A binder for this site on the hydrogenase maturation factor HypA, from a Clostridia bacterium, faced a mixed chemical problem. A helix displayed an oily aromatic ring between negatively charged glutamates, while the neighbouring strand offered backbone groups for hydrogen bonding. One nanobody had to suit both surfaces. Every structure and every effect on binding described here was predicted by computer, and none was measured.

The target sequence was: MHELALAQEMLVILNEEAARHRLKKVTGITLEVGVLANVVPEALSFAFEALTGDTIFEGATLVLHKIPVKAVCQDCGESYTALQIPFFCPQCKSNKASILAGTELHIVNLMGEAHDDY

The starting nanobody was: QVQLVESGGGSVQAGGSLRLSCAASGNTSSIAIMGWFRQAPGKEREGVAALITSDGSTYYADSVKGRFTVSLDNAKNTVYLQMNSLKPEDTALYYCAAVRPRPLGDGSEKYGPAYWGQGTQVTVSA

The predicted pose of the binder on its target:
Amino acid sequence: MHELALAQEMLVILNEEAARHRLKKVTGITLEVGVLANVVPEALSFAFEALTGDTIFEGATLVLHKIPVKAVCQDCGESYTALQIPFFCPQCKSNKASILAGTELHIVNLMGEAHDDY
Amino acid sequence: QVQLVESGGGSVQAGGSLRLSCAASGNTSSIAIMGWFRQAPGKEREGVAALITSDGSTYYADSVKGRFTVSLDNAKNTVYLQMNSLKPEDTALYYCAAVRPRPLGDGSEKYGPAYWGQGTQVTVSA
Repeated sequence: MHELALAQEMLVILNEEAARHRLKKVTGITLEVGVLANVVPEALSFAFEALTGDTIFEGATLVLHKIPVKAVCQDCGESYTALQIPFFCPQCKSNKASILAGTELHIVNLMGEAHDDY
Repeated sequence: QVQLVESGGGSVQAGGSLRLSCAASGNTSSIAIMGWFRQAPGKEREGVAALITSDGSTYYADSVKGRFTVSLDNAKNTVYLQMNSLKPEDTALYYCAAVRPRPLGDGSEKYGPAYWGQGTQVTVSA
């Protein structure tokens, strides 16, 4: 499952970030997910449930901000945005585009409870 | 608010079959994914199978591929796990889980935490 492998990779990063911030419990994770990142949000959420039992991330909420495609048409030069795949130039209906944004997959924020040292 | 009730667990000899059911009730219209986890004594909980409700896409743990099938009856809001060719290693407490995403007013969506059933025991003897 693509989303399981993705969740595994992200969980490595999440553990590093939680350790850097001395979190003993994580209750919320905010992600930016580009339309072109090919992420099925439902499957990603279930993958985290599968991987986070008995961890500091157990029961954490995922908040997903969808990042639109930003593109320049290769046929007519129109700059445009799109919220879905497939997408086409609104001016000339071309499917040929230079991509400026929409491939993001970022951890933006962690919410949680810190350890009491210091 | 979603309630999940599992049934269909029991004892069976290796090589046998069981069918688990998970009935969802309450605010079920926006459940986006349902599936099955299991936990054996002294082991971590693991994902078994899942189904996306909108298009029927299915996911399986490698250890159950080819032996287990997850399916959905939309009219009854019930997900099933057909377990064939059962092995003693499949012995566990099986839990149903569901995720209902919620739109936030700023265009983002909130996922989780999952809703969980109480579990149903599956025991496979050698």

Residues are numbered sequentially along each chain, without an antibody numbering scheme. In the starting model, the binder's Ile33, Phe37, Ala50, Ala97 and Val99 surrounded Phe46 on the target helix. The binder's CDR3 loop ran along the target strand, where Glu109 and Tyr111 made backbone hydrogen bonds to target Leu64 and Leu62, respectively. Each trial applied its swaps to the incumbent, the best design so far, and was judged against it.

The first trial changed Tyr59 to Arg in CDR2 and left predicted binding about the same. The tyrosine had rested against target Met1 and Ala43. Arginine kept Met1, gave up Ala43 and formed a salt bridge with target Glu3, so the new charge pair may simply have offset the lost packing. The starting design remained the incumbent.

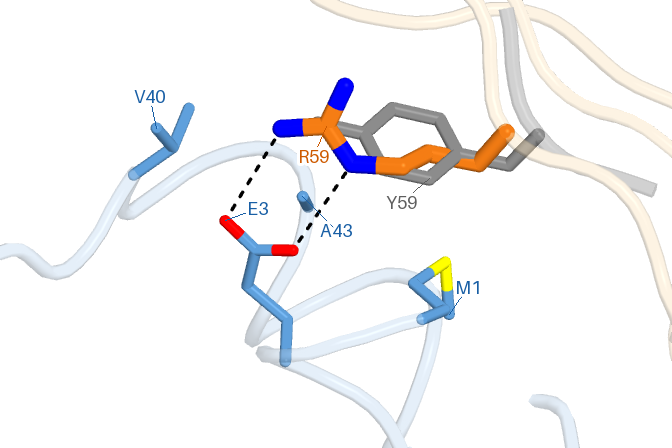
Binder Tyr59 to Arg, with the old side chain in gray, the new one in orange, and target Met1, Glu3, Val40 and Ala43 in blue. Throughout, dashed lines are the polar contacts of just the one model drawn; the text follows the consensus of the predictions, so the two can differ.

Swapping Ser108 to Arg in CDR3 made no clear difference in silico. Serine had touched target His65, and the longer arginine also reached Val63 and Leu64. Touching more of the strand was not enough, perhaps because a flexible side chain pays a price for being held still. The swap was not kept.

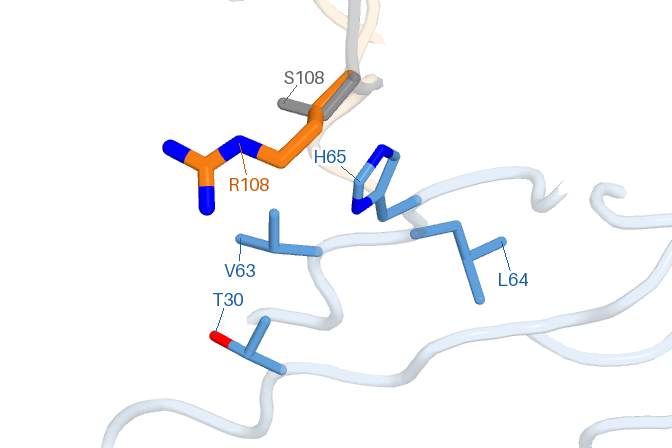
Binder Ser108 to Arg beside target Thr30, Val63, Leu64 and His65.

Trial 3, Gly35 to Leu in CDR1, brought a large predicted loss. Glycine had only grazed target Phe46, and with leucine the nanobody could no longer be placed reliably on the target. Since other binder residues already enclosed that ring, there was probably no room for a branched side chain.

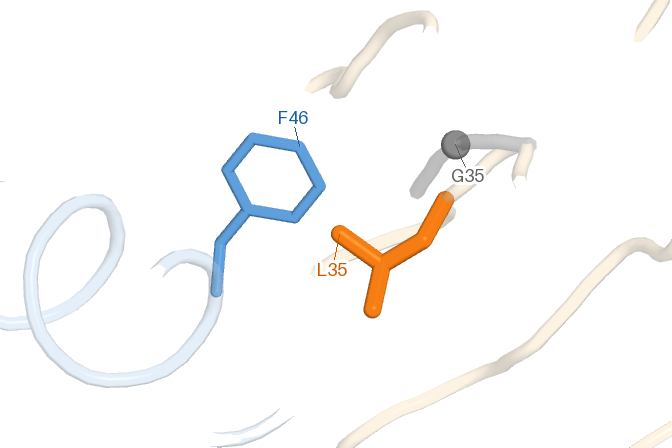
Binder Gly35 to Leu next to target Phe46.

Trial 4 combined Ser57 to Thr in CDR2 with Asp106 to Gly in CDR3, and was predicted to diminish binding sharply. Ser57 had made no consistent contact, and Asp106 had merely brushed target His65. These sparse contacts did not explain why the variant lacked a dependable binding arrangement. Glycine may have loosened the loop, but neither swap was tested alone.

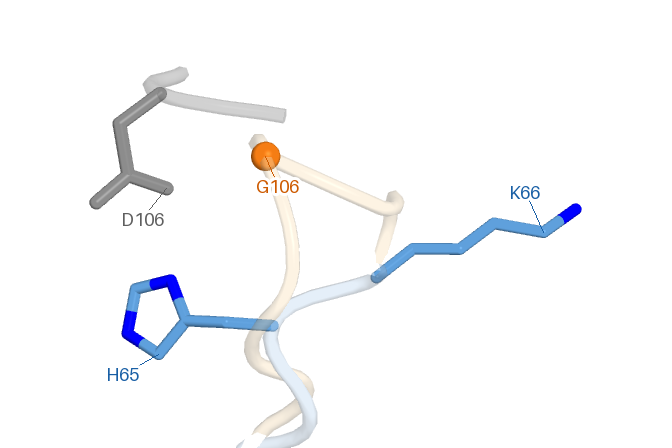
Binder Asp106 to Gly, overlaid on the incumbent's pose, near target His65 and Lys66.

In trial 5, the design changing Ser108 to Val in CDR3 outperformed the incumbent in silico. Valine lay against target His65, as serine had. The differences appeared nearby: binder Gly107 gained a backbone hydrogen bond with target Lys66, while binder Leu104 eased away from target Val63. Valine branches close to the backbone and favors an extended strand more than serine or arginine does, which may have helped the loop pair further along the target. This design became the incumbent, and Val108 was carried forward.

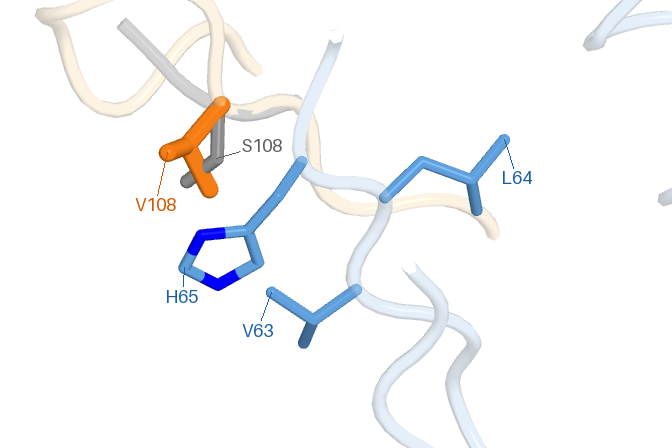
Binder Ser108 to Val alongside target Val63, Leu64 and His65.

Two CDR3 swaps, Val99 to Gln and Gly107 to Pro, were together expected to hurt badly. Val99 had sat against target Phe46, and Gly107 had supplied the new bond to target Lys66. The variant gave no trustworthy complex, and either swap could have been responsible. Glutamine brings a polar amide into an oily cluster, while proline restricts the backbone and has no amide hydrogen to donate.

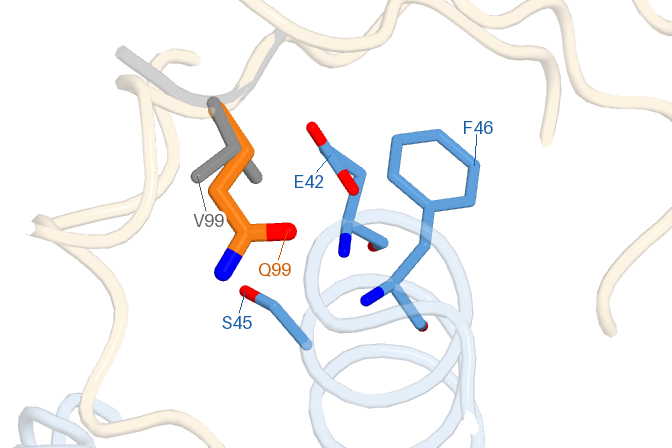
Binder Val99 to Gln, superimposed on the incumbent's pose, with target Glu42, Ser45 and Phe46.

Trial 7 paired Ile33 to Gly in CDR1 with Gly107 to Lys in CDR3, for a steep predicted loss. The binder's position became uncertain. Glycine removed the side chain that had covered target Glu42 and Phe46, and lysine may have disturbed the backbone shape that reached target Lys66. Their separate costs could not be told apart.

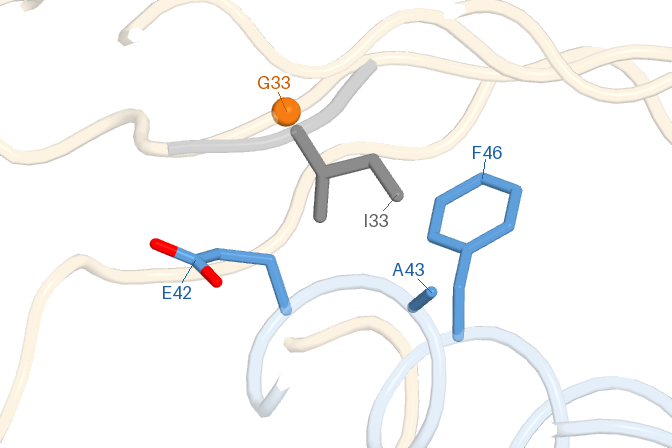
Binder Ile33 to Gly, laid onto the incumbent's pose, facing target Glu42, Ala43 and Phe46.

Changing Ala114 to Arg in CDR3 was predicted to diminish binding greatly. Alanine had nestled against target Glu49 and hydrogen-bonded to it through the backbone. An arginine beside a glutamate might suggest a salt bridge, but no reliable complex emerged. The close approach to Glu49 probably left too little space for so long a side chain.

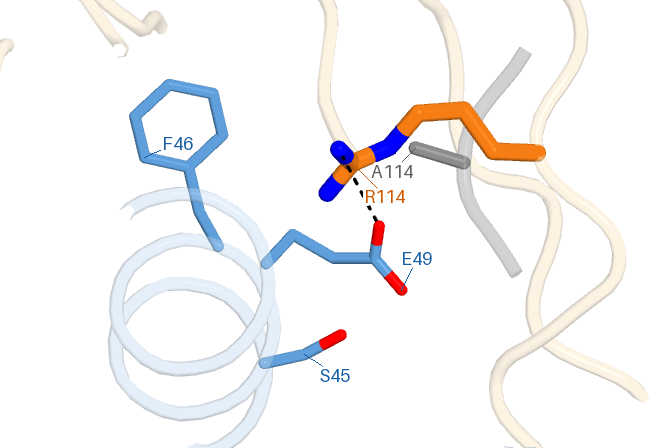
Binder Ala114 to Arg near target Ser45, Phe46 and Glu49.

With Gly35 to Ala in CDR1, the design in trial 9 underperformed by a wide margin in silico. Only a methyl group had been added where glycine skimmed target Phe46, yet the binder had no convincing placement. Taken with the leucine result, this suggested that the position needed either the empty space or the backbone freedom of glycine.

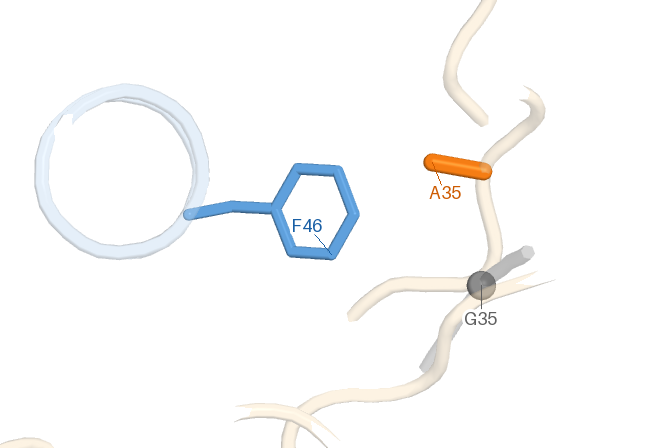
Binder Gly35 to Ala beside target Phe46.

A large predicted loss followed the swap of Tyr111 to Ile in CDR3. Tyrosine had spanned both parts of the site, touching target Pro41, Glu42 and Ser45 on the helix and Leu64 on the strand, while its backbone bonded to Leu62. The isoleucine variant could not be positioned with confidence. Although hydrophobic and well suited to strands, isoleucine presumably lacked the reach and broad face of the ring.

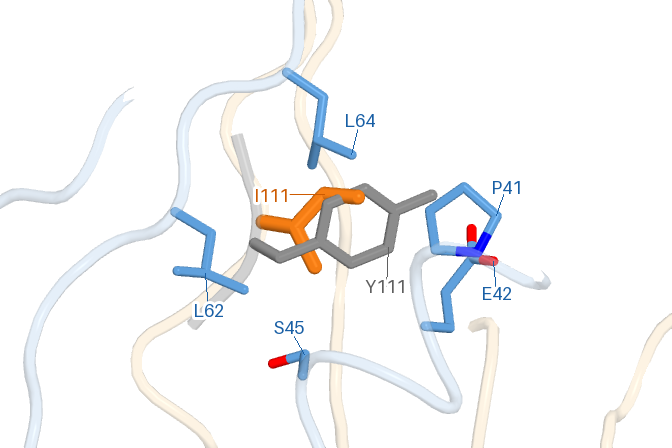
Binder Tyr111 to Ile among target Pro41, Glu42, Ser45, Leu62 and Leu64.

Trial 11 changed Glu109 to Met and Ala114 to Ser, both in CDR3, and was expected to hurt severely. Glu109 had paired with the backbone of target Leu64, and Ala114 had met target Glu49. Both replacements could in principle have kept the backbone bonds, so the old contacts offered no clear explanation, and the new model was too uncertain to supply one.

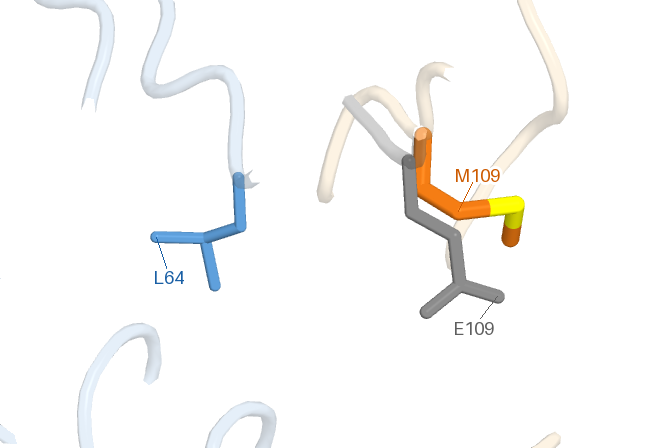
Binder Glu109 to Met opposite target Leu64.

Tyr59 to Thr in CDR2, together with Ala114 to Lys in CDR3, fell far behind the incumbent in silico. No well-defined complex was obtained. Threonine may have been too short to cover target Met1 and Ala43, and lysine may have crowded target Glu49, as suspected for arginine. The earlier result at binder position 114 made lysine a plausible cause without clearing threonine.

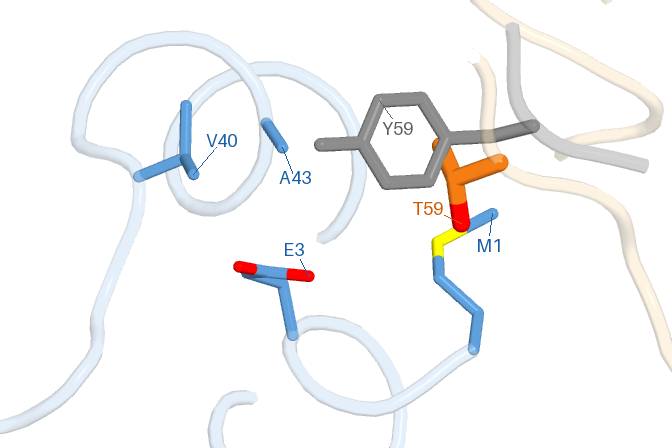
Binder Tyr59 to Thr with target Met1, Glu3, Val40 and Ala43.

Trial 13 swapped Leu104 to Phe in CDR3 and produced a heavy predicted loss. In the incumbent, leucine made only glancing contact with target Val63, which hardly accounted for the variant's uncertain placement. The larger, stiffer ring might have upset the shape of the loop itself. Light contact with the target did not make a position safe to change.

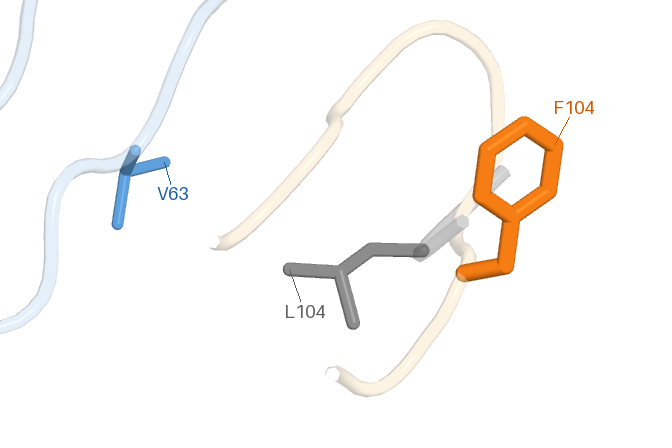
Binder Leu104 to Phe near target Val63.

The swap of Ile33 to Phe in CDR1 was expected to hurt greatly. Here the model still gave readable contacts: phenylalanine touched target Glu42 and Phe46, as isoleucine had, and added Ser45. The contacts alone therefore did not explain the result. One possibility was that the bulkier ring strained the fit around the helix.

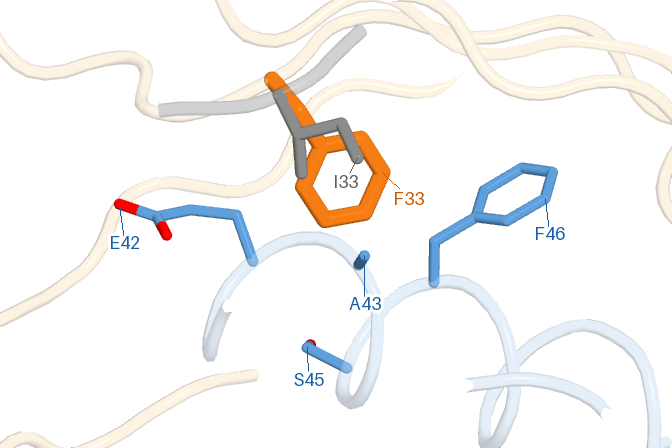
Binder Ile33 to Phe facing target Glu42, Ala43, Ser45 and Phe46.

Trial 15 combined Val99 to Ile with Pro101 to Glu, both in CDR3, and was predicted to boost binding. Where valine had touched target Phe46, isoleucine also reached Ser45 and Glu49. Pro101 had made no lasting contact, and its replacement sat near target Glu42, a pairing of like charges that would normally be unfavorable. Elsewhere, binder Lys110 gained contact with target Val63, and binder Ala97 lost its contact with Phe46. Fuller packing by isoleucine may have outweighed the repulsion, or removing proline may have relaxed the loop, but the trial did not separate the two. Both swaps joined Val108 in the new incumbent.

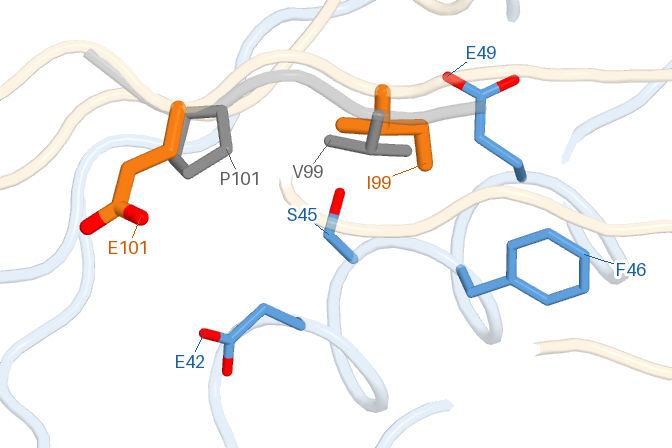
Binder Val99 to Ile and Pro101 to Glu beside target Glu42, Ser45, Phe46 and Glu49.

Changing Ile99 to Val and Gly107 to Ser in CDR3 led to a large predicted loss. The shorter valine presumably gave up some coverage of the target helix, and serine may have disturbed the backbone bond to target Lys66, though no reliable structure was available to check. Valine had served in earlier incumbents, which cast suspicion on serine, but those designs had not carried Glu101.

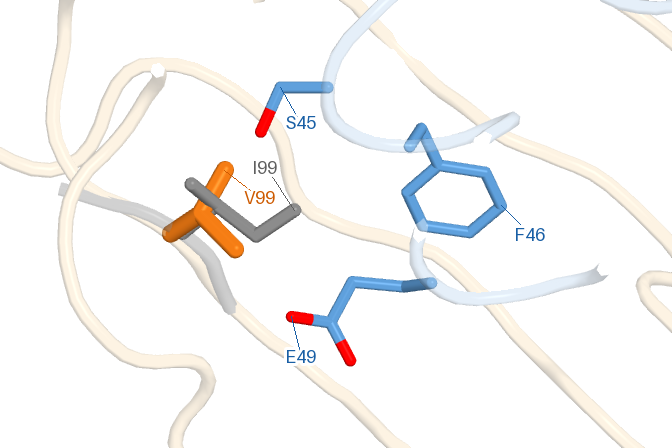
Binder Ile99 to Val, overlaid on the incumbent's pose, with target Ser45, Phe46 and Glu49.

In trial 17, a design changing Gly112 to Leu and Pro113 to Tyr in CDR3 underperformed badly in silico. Glycine had lightly touched target Thr61, and proline had rested on target Gly59. The variant had no dependable placement. Adding bulk while replacing two residues with unusual backbone preferences may have reshaped the stretch beside binder Tyr111. Neither swap was kept.

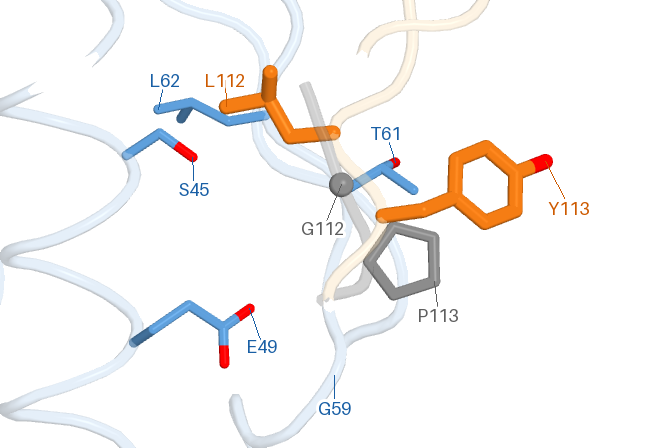
Binder Gly112 to Leu and Pro113 to Tyr near target Ser45, Glu49, Gly59, Thr61 and Leu62.

The best design overall came from trial 15 and carried Val99 to Ile, Pro101 to Glu and Ser108 to Val. It far outperformed the starting nanobody in silico, and its interface was modelled with confidence.

Its sequence was: QVQLVESGGGSVQAGGSLRLSCAASGNTSSIAIMGWFRQAPGKEREGVAALITSDGSTYYADSVKGRFTVSLDNAKNTVYLQMNSLKPEDTALYYCAAIRERPLGDGVEKYGPAYWGQGTQVTVSA

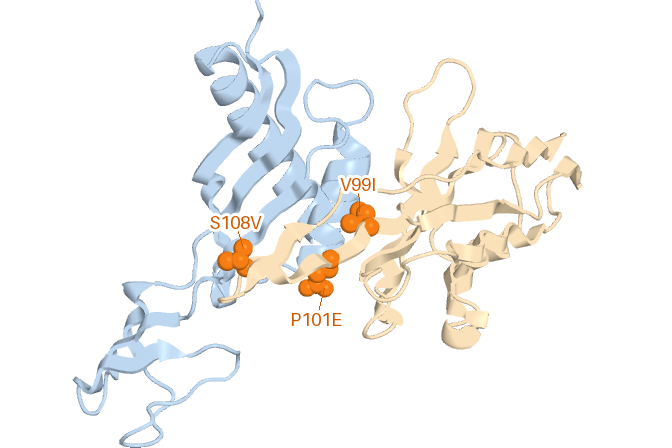
The whole final complex, with the target in pale blue, the binder in pale orange, and the side chains that differ from the start as orange spheres.

Against this target, the predictions favored a closely fitted hydrophobic pocket around target Phe46, built from binder Ile33, Phe37, Ala50 and Ile99, with glycine left at position 35. Along the target strand, they favored backbone pairing from binder Gly107, Glu109 and Tyr111 to target Lys66, Leu64 and Leu62, supported by a strand-forming valine at 108. Binder position 111 was best left as an aromatic residue bridging helix and strand, and 114 as a small alanine against target Glu49. Binder position 59 was more accommodating, accepting tyrosine or arginine.

The predictions argued against adding bulk at binder positions 33, 35, 104 and 114, even where an extra contact or a salt bridge looked available. With less certainty, because the swaps came in pairs, they also discouraged a polar residue at 99 and the replacement of Gly107, Gly112 or Pro113. The favored binder covered the helix with medium-sized aliphatic side chains at 33 and 99 and kept its CDR3 backbone lying along the target strand.